# Side-chain swaps in a minibinder against thiamine phosphate synthase

The target was thiamine phosphate synthase from Mammaliicoccus.

Target sequence: MIQLFIAVSPYKYLEHIDLDHYISISKEIDLLLLRVPMSRDSLCHSIEYLMDHGFPKNKLMIHSDTSLLELYDLSFIHFRENDAQAFLYKQNHAHISVSMSTHSSESIQQAQLHHLDFVFFGHIFESTSKEGYVPRTAEEIKRATSIDIPIFAIGGIDQHSLQFLPKGFQGICAISFFRDSSIKEIDSLRKVWNAYV

Starting binder sequence: GLEELQAIVDPGEDTPEMQAFVAVTAESLELNDAAVANPSLTDDQKMDVIYELLLKVQEHYAKVKEAKSGRKIMEVFNDRIGKFGDATPNI

The two are predicted to dock like this:
Amino acid sequence: MIQLFIAVSPYKYLEHIDLDHYISISKEIDLLLLRVPMSRDSLCHSIEYLMDHGFPKNKLMIHSDTSLLELYDLSFIHFRENDAQAFLYKQNHAHISVSMSTHSSESIQQAQLHHLDFVFFGHIFESTSKEGYVPRTAEEIKRATSIDIPIFAIGGIDQHSLQFLPKGFQGICAISFFRDSSIKEIDSLRKVWNAYV
Amino acid sequence: GLEELQAIVDPGEDTPEMQAFVAVTAESLELNDAAVANPSLTDDQKMDVIYELLLKVQEHYAKVKEAKSGRKIMEVFNDRIGKFGDATPNI
């Protein structure tokens, strides 16, 4: 399965209404990353709710908790930038898709060197939720996309900004866009991707 | 503060569990703001502090989540915490 659109949950306690939204768009996204400040027990209930209500297990992606990944037999795990656990886990579990957040070409090179499956790279565009954080420059993006590993763009991506994304990304990640968008809006995003990226 | 959160609580929902949740949440918002503003902490260290505050708040929230006031207070907390947690250096 070729991943193109990765939804990242907002950093909050997820209620059933939040989970119902991701279930409703599940056919239009490739992965959902659950990166949330929830106890393991609460997160387990959220995962079970998603699966019991039709969210595909093979589209679930969790953050850092290798025991939770194994408990639910999940295939995708994401780590914080330069977390050595990512490198160790990939070395010992070649069949699991391991990814990492990155904010520099040096970090991307580390992920590629350690055979990670893909990276997030950001912050690409300005966002109202990213006060005080400067977007990556065109030079930084060019350096990043020259590295031979799949890279997913993150930061300020919606149907308006996507047409300006430089070439070289495998796909995109978004918090706000996928939190708020309908199936129709995601279909529009896909058409922009196909036309311009 | 504490008074702002207490003002959200409907009188019929002001149980001992709700009072504990209000107190913990008010303290946690204060500690969150202090951590985010602290120039001696790295972004990773700030995230570690925020994560522990969120776990503490959620433990109390579980006891009041069926109350409308509890959900309203959790929305305030989530909005404040999410401003830093969703920032690019943290994802």
């Amino acid at each position: 399965m070729i991943q193109l659109f990765i939804a990242v949950s907002p950093y909050k306690y997820l209620e059933h209404i939040d989970l119902d939204h991701y279930i409703s768009i599940s056919k239009e996204i490739d992965l959902l990353l659950l990166r949330v400040p929830m106890s393991r027990d609460s997160l387990c209930h959220s995962i079970e709710y998603l699966m019991d209500h039709g969210f595909p297990k093979n589209k679930l992606m969790i953050h850092s908790d290798t025991s939770l990944l194994e408990l639910y037999d999940l295939s995708f795990i994401h780590f914080r930038e330069n977390d050595a656990q990512a490198f160790l886990y990939k070395q010992n579990h070649a069949h699991i898709s391991v990814s990492m957040s990155t904010h520099s070409s040096e970090s991307i090179q580390q992920a590629q060197l350690h055979h990670l499956d893909f990276v997030f790279f950001g912050h690409i565009f300005e966002s109202t939720s990213k006060e005080g954080y400067v977007p990556r420059t065109a030079e930084e993006i060019k350096r990043a996309t020259s590295i031979d590993i799949p890279i997913f763009a993150i930061g300020g991506i919606d149907q308006h900004s996507l047409q300006f994304l430089p070439k070289g990304f495998q796909g995109i990640c978004a918090i706000s866009f996928f939190r708020d968008s309908s199936i129709k809006e995601i279909d529009s995003l896909r058409k922009v991707w196909n036309a311009y990226v | 503060g504490l008074e702002e959160l207490q003002a959200i609580v409907d009188p019929g929902e002001d149980t001992p569990e709700m009072q504990a949740f209000v107190a913990v949440t008010a303290e946690s918002l204060e500690l969150n703001d202090a951590a985010v503003a602290n120039p001696s902490l790295t972004d990773d260290q700030k995230m570690d502090v925020i994560y522990e505050l969120l776990l503490k708040v959620q433990e109390h929230y579980a006891k009041v989540k069926e109350a409308k006031s509890g959900r309203k207070i959790m929305e305030v907390f989530n909005d404040r915490i999410g401003k830093f947690g969703d920032a690019t250096p943290n994802i």

All structures and outcomes below were predicted by computation, and none was measured.

(1) The starting binder served as the first template and received T88D. Its loop residue Thr88 lay against target Gly122 and His123, hydrogen-bonding to His123 and, through its backbone, to His103. According to the prediction, T88D made the binder worse at holding the target. The mutant could not be placed reliably, so its contacts offered no explanation.

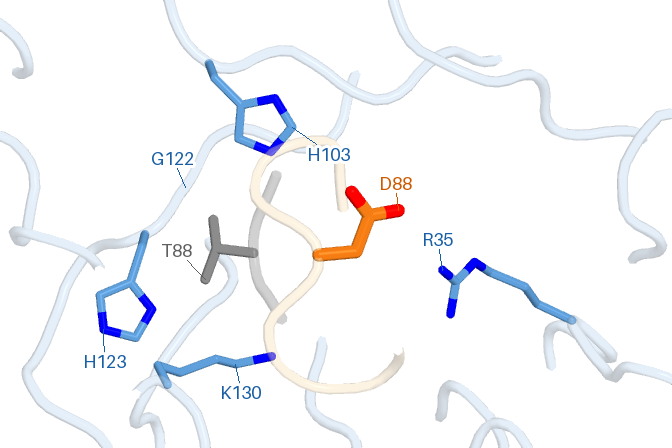
T88D laid onto the template's pose, with the old side chain gray, the new one orange, and target Arg35, His103, Gly122, His123 and Lys130 blue. Only one of the repeated predictions is pictured each time, with dashes for its possible hydrogen bonds; the text counts only contacts that most of the models share.

(2) Q58E altered binder helix 3, where Gln58 rested on target Tyr13 and Met38 and hydrogen-bonded to the Ser39 backbone. In this mutant, predicted recognition of the target was far better, and it became the template. Glu58 kept the Tyr13 contact and the backbone bond while adding hydrogen bonds to target Ser39 and Ser42, whose hydroxyls probably suited a carboxylate better than an amide. Elsewhere, binder Tyr51 bonded to the target Met38 backbone and binder Ile81 met target Pro37, although binder Asp44 lost its salt bridge to target Arg80.

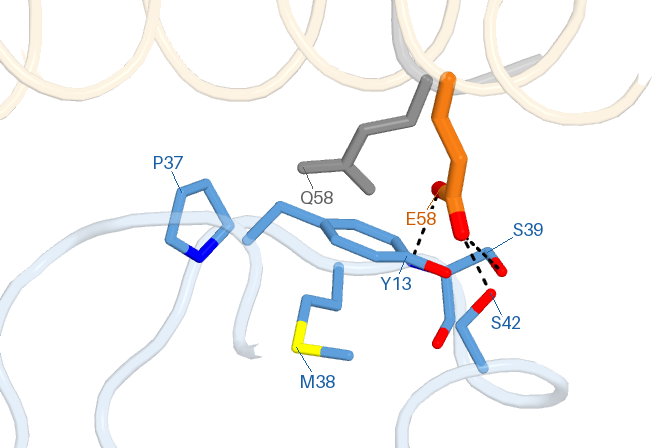
Q58E with target Tyr13, Pro37, Met38, Ser39 and Ser42.

(3) G82N added a side chain to binder helix 4, where Gly82 grazed target Tyr11. Due to G82N, the modelled interaction was severely undermined. Asn82 only brushed target Pro10 and Tyr11, and the backbone of binder Thr88 gained a hydrogen bond to target Lys130. These contacts did not account for the decline.

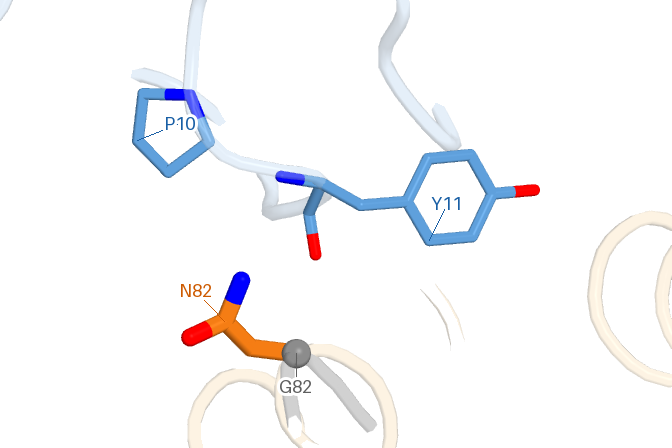
G82N beside target Pro10 and Tyr11.

(4) K83E and T88S were made together. In the current template, Lys83 of helix 4 lightly touched target Ser129 and Glu131, while binder Thr88 only skimmed target Arg35, His123 and Tyr133. When both swaps were applied, contact with the target was predicted to strengthen, and both were carried forward. Glu83 had no stable partner on the target, whereas Ser88 nestled against target His123 and Tyr133 and hydrogen-bonded to His123 and, by its backbone, to His103. The smaller serine may have seated the loop better, but neither swap was tested alone.

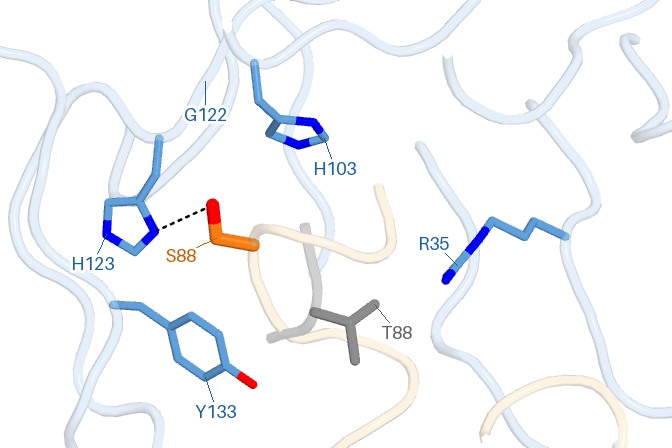
T88S among target Arg35, His103, Gly122, His123 and Tyr133.

(5) Y51S was paired with G85Q. Tyr51 of binder helix 3 leaned on target Pro37 and bonded to the Met38 backbone, while Gly85 of binder helix 4 made a backbone hydrogen bond to target Arg35. The pair greatly weakened predicted binding. Ser51 scarcely reached target Tyr11 and Pro37, and Gln85 traded the Arg35 bond for contact with Pro10 and Tyr11 and a bond to the Tyr11 backbone. Binder Asp48, Asn78 and Ile81 also lost contacts. Removal of the aromatic ring, added bulk at position 85 or both could have been responsible.

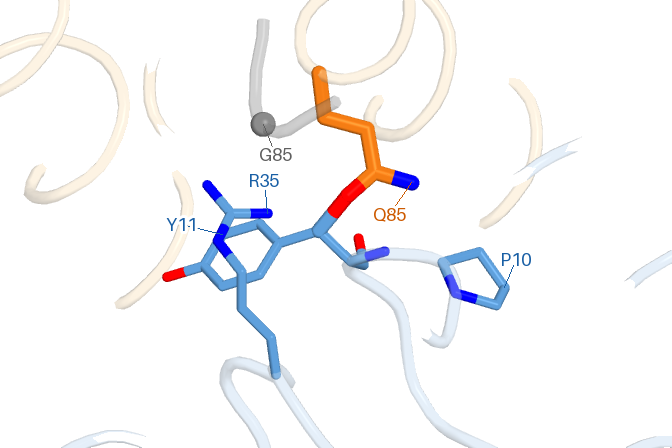
G85Q with target Pro10, Tyr11 and Arg35.

(6) D86T replaced Asp86 of binder helix 4, which hydrogen-bonded to the target Tyr11 backbone and touched Ile175. The swap rendered the binder far less potent at binding the target in the prediction. Thr86 kept both contacts and added target Pro10. Binder Ile81 and Ala87 parted from target Pro37 and Tyr133, respectively, but binder Asp44, Ile50 and Leu54 gained contacts, so this mixed exchange left the cause unclear.

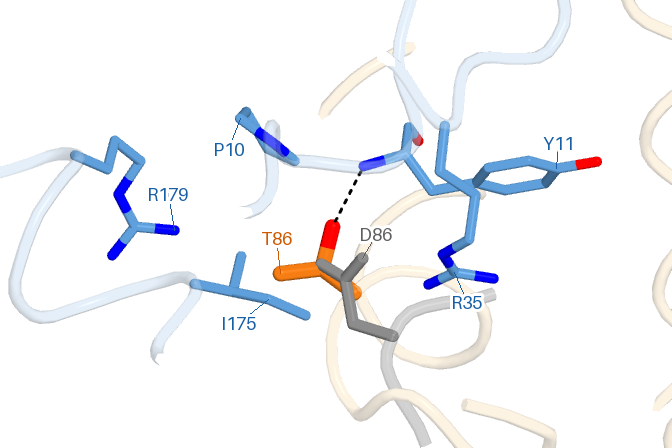
D86T with target Pro10, Tyr11, Arg35, Ile175 and Arg179.

(7) Y61R and A87F were combined. Tyr61 of binder helix 3 lay across target Tyr13 and Glu15, hydrogen-bonding to the latter, and Ala87 of the binder loop touched target Tyr133. By the calculation, these swaps made the binder much worse at holding the target. Arg61 formed a salt bridge with Glu15 but lacked the ring's packing, and Phe87 met target Ser129 and Lys130 instead of Tyr133. Binder Pro89 also left Tyr133, and binder Lys65 lost a hydrogen bond to target Tyr13. Losses around the two target tyrosines probably outweighed the new charge pair, though the swaps' effects could not be separated.

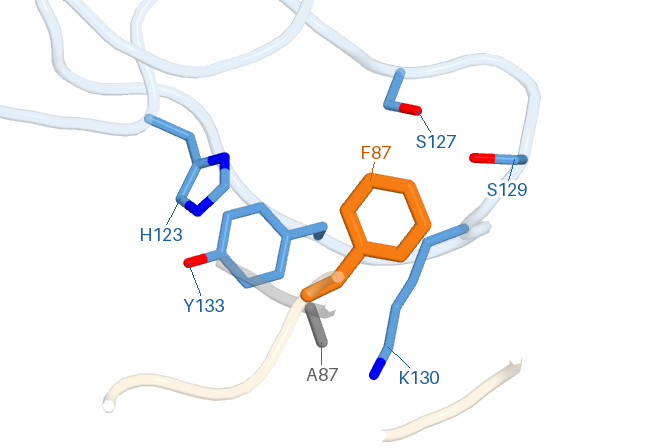
A87F with target His123, Ser127, Ser129, Lys130 and Tyr133.

(8) N78Q lengthened Asn78 of binder helix 4, which contacted target Lys12 and Tyr13 and hydrogen-bonded to the Tyr13 backbone. In the N78Q mutant, computed recognition of the target was much poorer. Gln78 retained those contacts, but binder Tyr61 no longer rested on target Tyr13 and Glu15, and binder Lys65 lost its bond to Tyr13. Accommodating the extra methylene may have disturbed this neighboring patch.

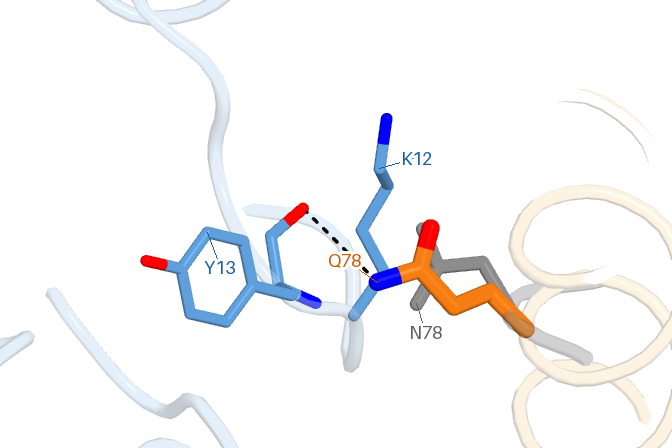
N78Q beside target Lys12 and Tyr13.

(9) G85A added a methyl group at binder Gly85, whose backbone bonded to target Arg35. Owing to this swap, the predicted interaction was badly undermined. Ala85 preserved the bond and touched target Tyr11, and binder Glu58 gained contact with target Met38. However, binder Tyr51 lost its hydrogen bond, and binder Asn78 and Ile81 lost packing against target Tyr13 and Pro37, respectively. As with the mutant containing G85Q, this suggested that a side chain here could fit only at the expense of other contacts.

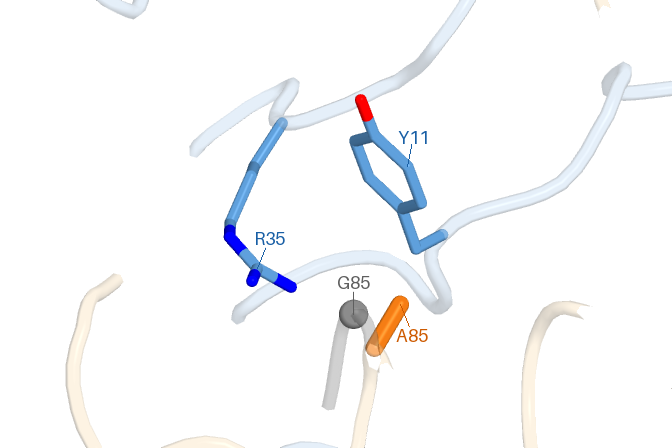
G85A with target Tyr11 and Arg35.

(10) D48S changed Asp48 of binder helix 3, a salt-bridge partner of target Arg80. With D48S applied, contact with the target was expected to weaken sharply. Ser48 found no lasting partner, probably being too short, as well as uncharged, to hold the arginine. Binder Tyr51 also lost its hydrogen bond, and binder Ala87 exchanged target Tyr133 for Ser129.

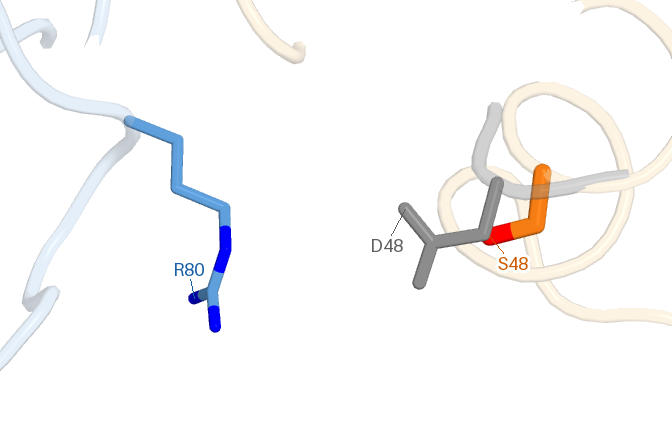
D48S with target Arg80.

(11) L54R was joined with G85W. Leu54 of binder helix 3 sat against target Pro37 and Met38, and binder Gly85 made its backbone bond to target Arg35. Together the swaps weakened modelled binding by a wide margin. No dependable arrangement of the complex emerged. Crowding by tryptophan would agree with the other position 85 mutants, but a charge beside the nonpolar Pro37 could also have contributed.

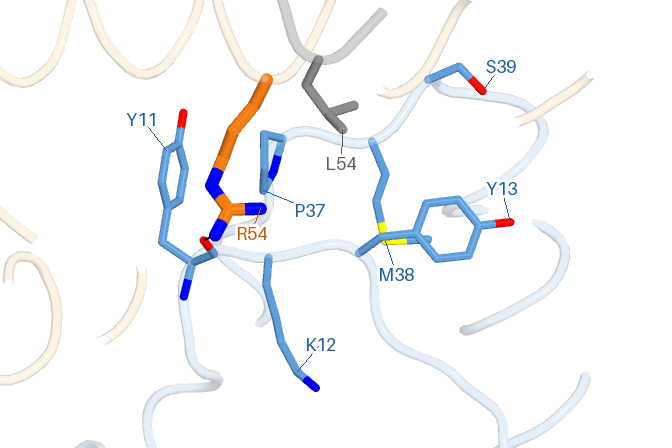
L54R with target Tyr11, Lys12, Tyr13, Pro37, Met38 and Ser39.

(12) S88D replaced binder Ser88, which hydrogen-bonded to target His103 and His123 and lay against His123 and Tyr133. The swap was predicted to render the binder much less potent at binding the target. Asp88 gave up these contacts for a salt bridge with target Arg35, and binder Ala87 lost touch with Tyr133. Taken with T88D, this implied that the site preferred a small neutral hydroxyl to a carboxylate, even one that found a positive partner.

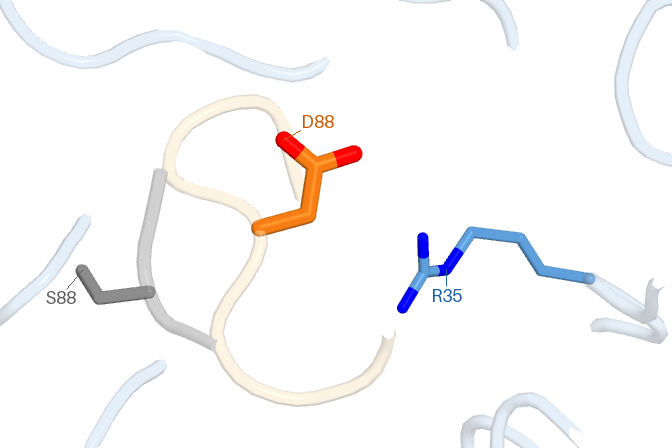
S88D with target Arg35, the old binder laid onto the new pose.

(13) P89L altered the binder loop at Pro89, which rested on target Tyr133. According to the prediction, P89L left the binder worse at holding the target. Leu89 instead contacted target His123 and Ile154 and made a backbone hydrogen bond to His103. Binder Asp43 gained a hydrogen bond to Tyr133, and binder Asp44 a salt bridge to target Arg80. These gains did not explain the outcome, which may have reflected the loss of proline's rigidity or of its fit against the tyrosine.

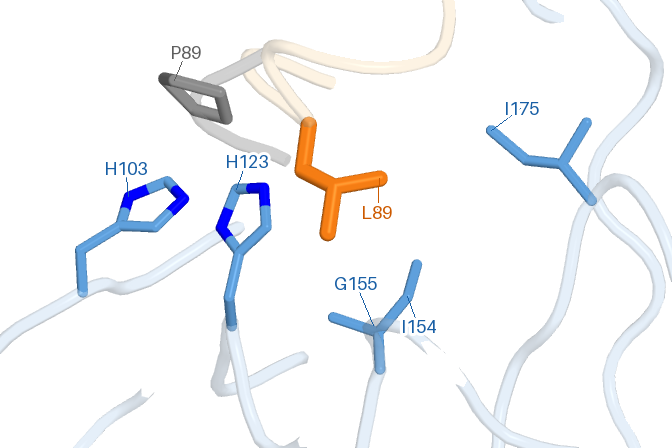
P89L with target His103, His123, Ile154, Gly155 and Ile175, the old binder laid onto the new pose.

(14) E58L and S88N were introduced together. Binder Glu58 touched target Tyr13 and hydrogen-bonded to Ser39 and Ser42, while binder Ser88 engaged target His103, His123 and Tyr133. In this mutant, predicted recognition of the target was far poorer. Its placement was too uncertain for contacts to be assigned. Leucine could not supply glutamate's side-chain hydrogen bonds, a plausible cost, but the share due to S88N remained unknown.

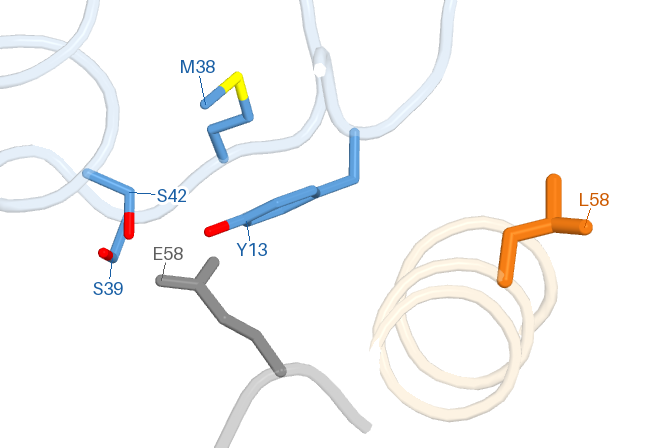
E58L laid onto the template's pose, with target Tyr13, Met38, Ser39 and Ser42.

(15) L54M exchanged binder Leu54, which lay against target Pro37 and Met38, for an unbranched nonpolar residue. Due to L54M, the computed interaction was reinforced, and the swap was kept. Met54 still met Pro37 and touched target Tyr13 in place of Met38. Its longer, more flexible side chain probably spanned the two rings more easily.

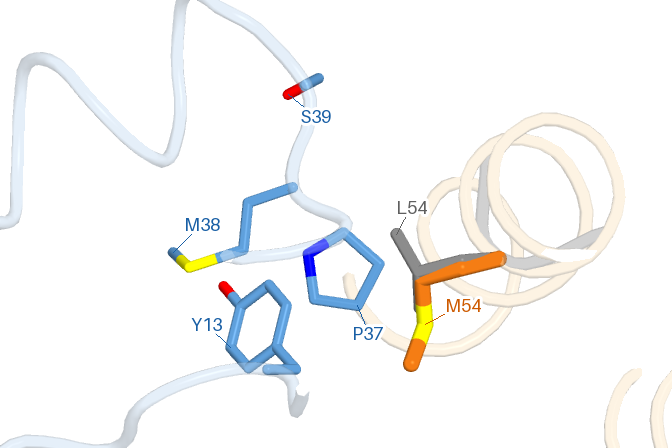
L54M with target Tyr13, Pro37, Met38 and Ser39.

The best design carried L54M, Q58E, K83E and T88S, and its predicted binding was far better than that of the starting binder.

Final binder sequence: GLEELQAIVDPGEDTPEMQAFVAVTAESLELNDAAVANPSLTDDQKMDVIYELMLKVEEHYAKVKEAKSGRKIMEVFNDRIGEFGDASPNI

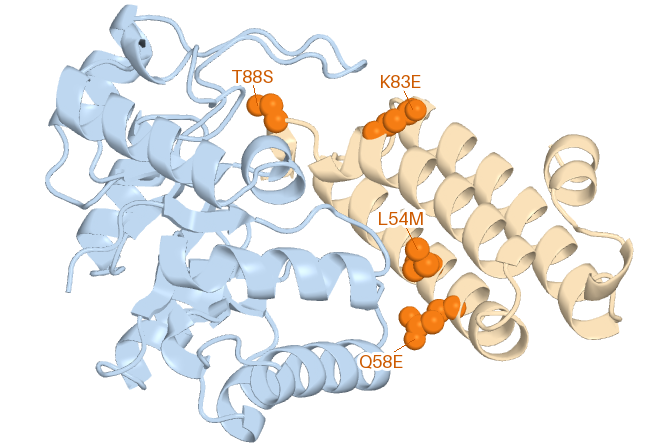
The final complex, with the target pale blue, the binder pale orange and side chains differing from the start shown as orange spheres.

In the confidently modelled final interface, binder helices 3 and 4 and the terminal loop carried the contacts. On helix 3, the predictions favored an acid at position 48 for target Arg80, a flexible nonpolar methionine at 54 for target Tyr13 and Pro37, and glutamate at 58 for target Ser39 and Ser42. Binder tyrosines 51 and 61 supplied both packing and hydrogen bonds, though each was replaced only in a double mutant. On helix 4, the preferred residues were asparagine at 78, glycine at 82 and 85, and aspartate at 86.

In the loop, the predictions favored a small hydroxyl side chain at 88 near target His103 and His123, flanked by binder Ala87 and Pro89 against target Tyr133. Binder Ile91, never varied, lay among target Val8, Arg35, Phe120 and Ile154. The predictions disfavored added bulk at binder positions 78, 82 and 85, threonine at 86, aspartate at 88, and removal of the charge at 48 or the proline at 89.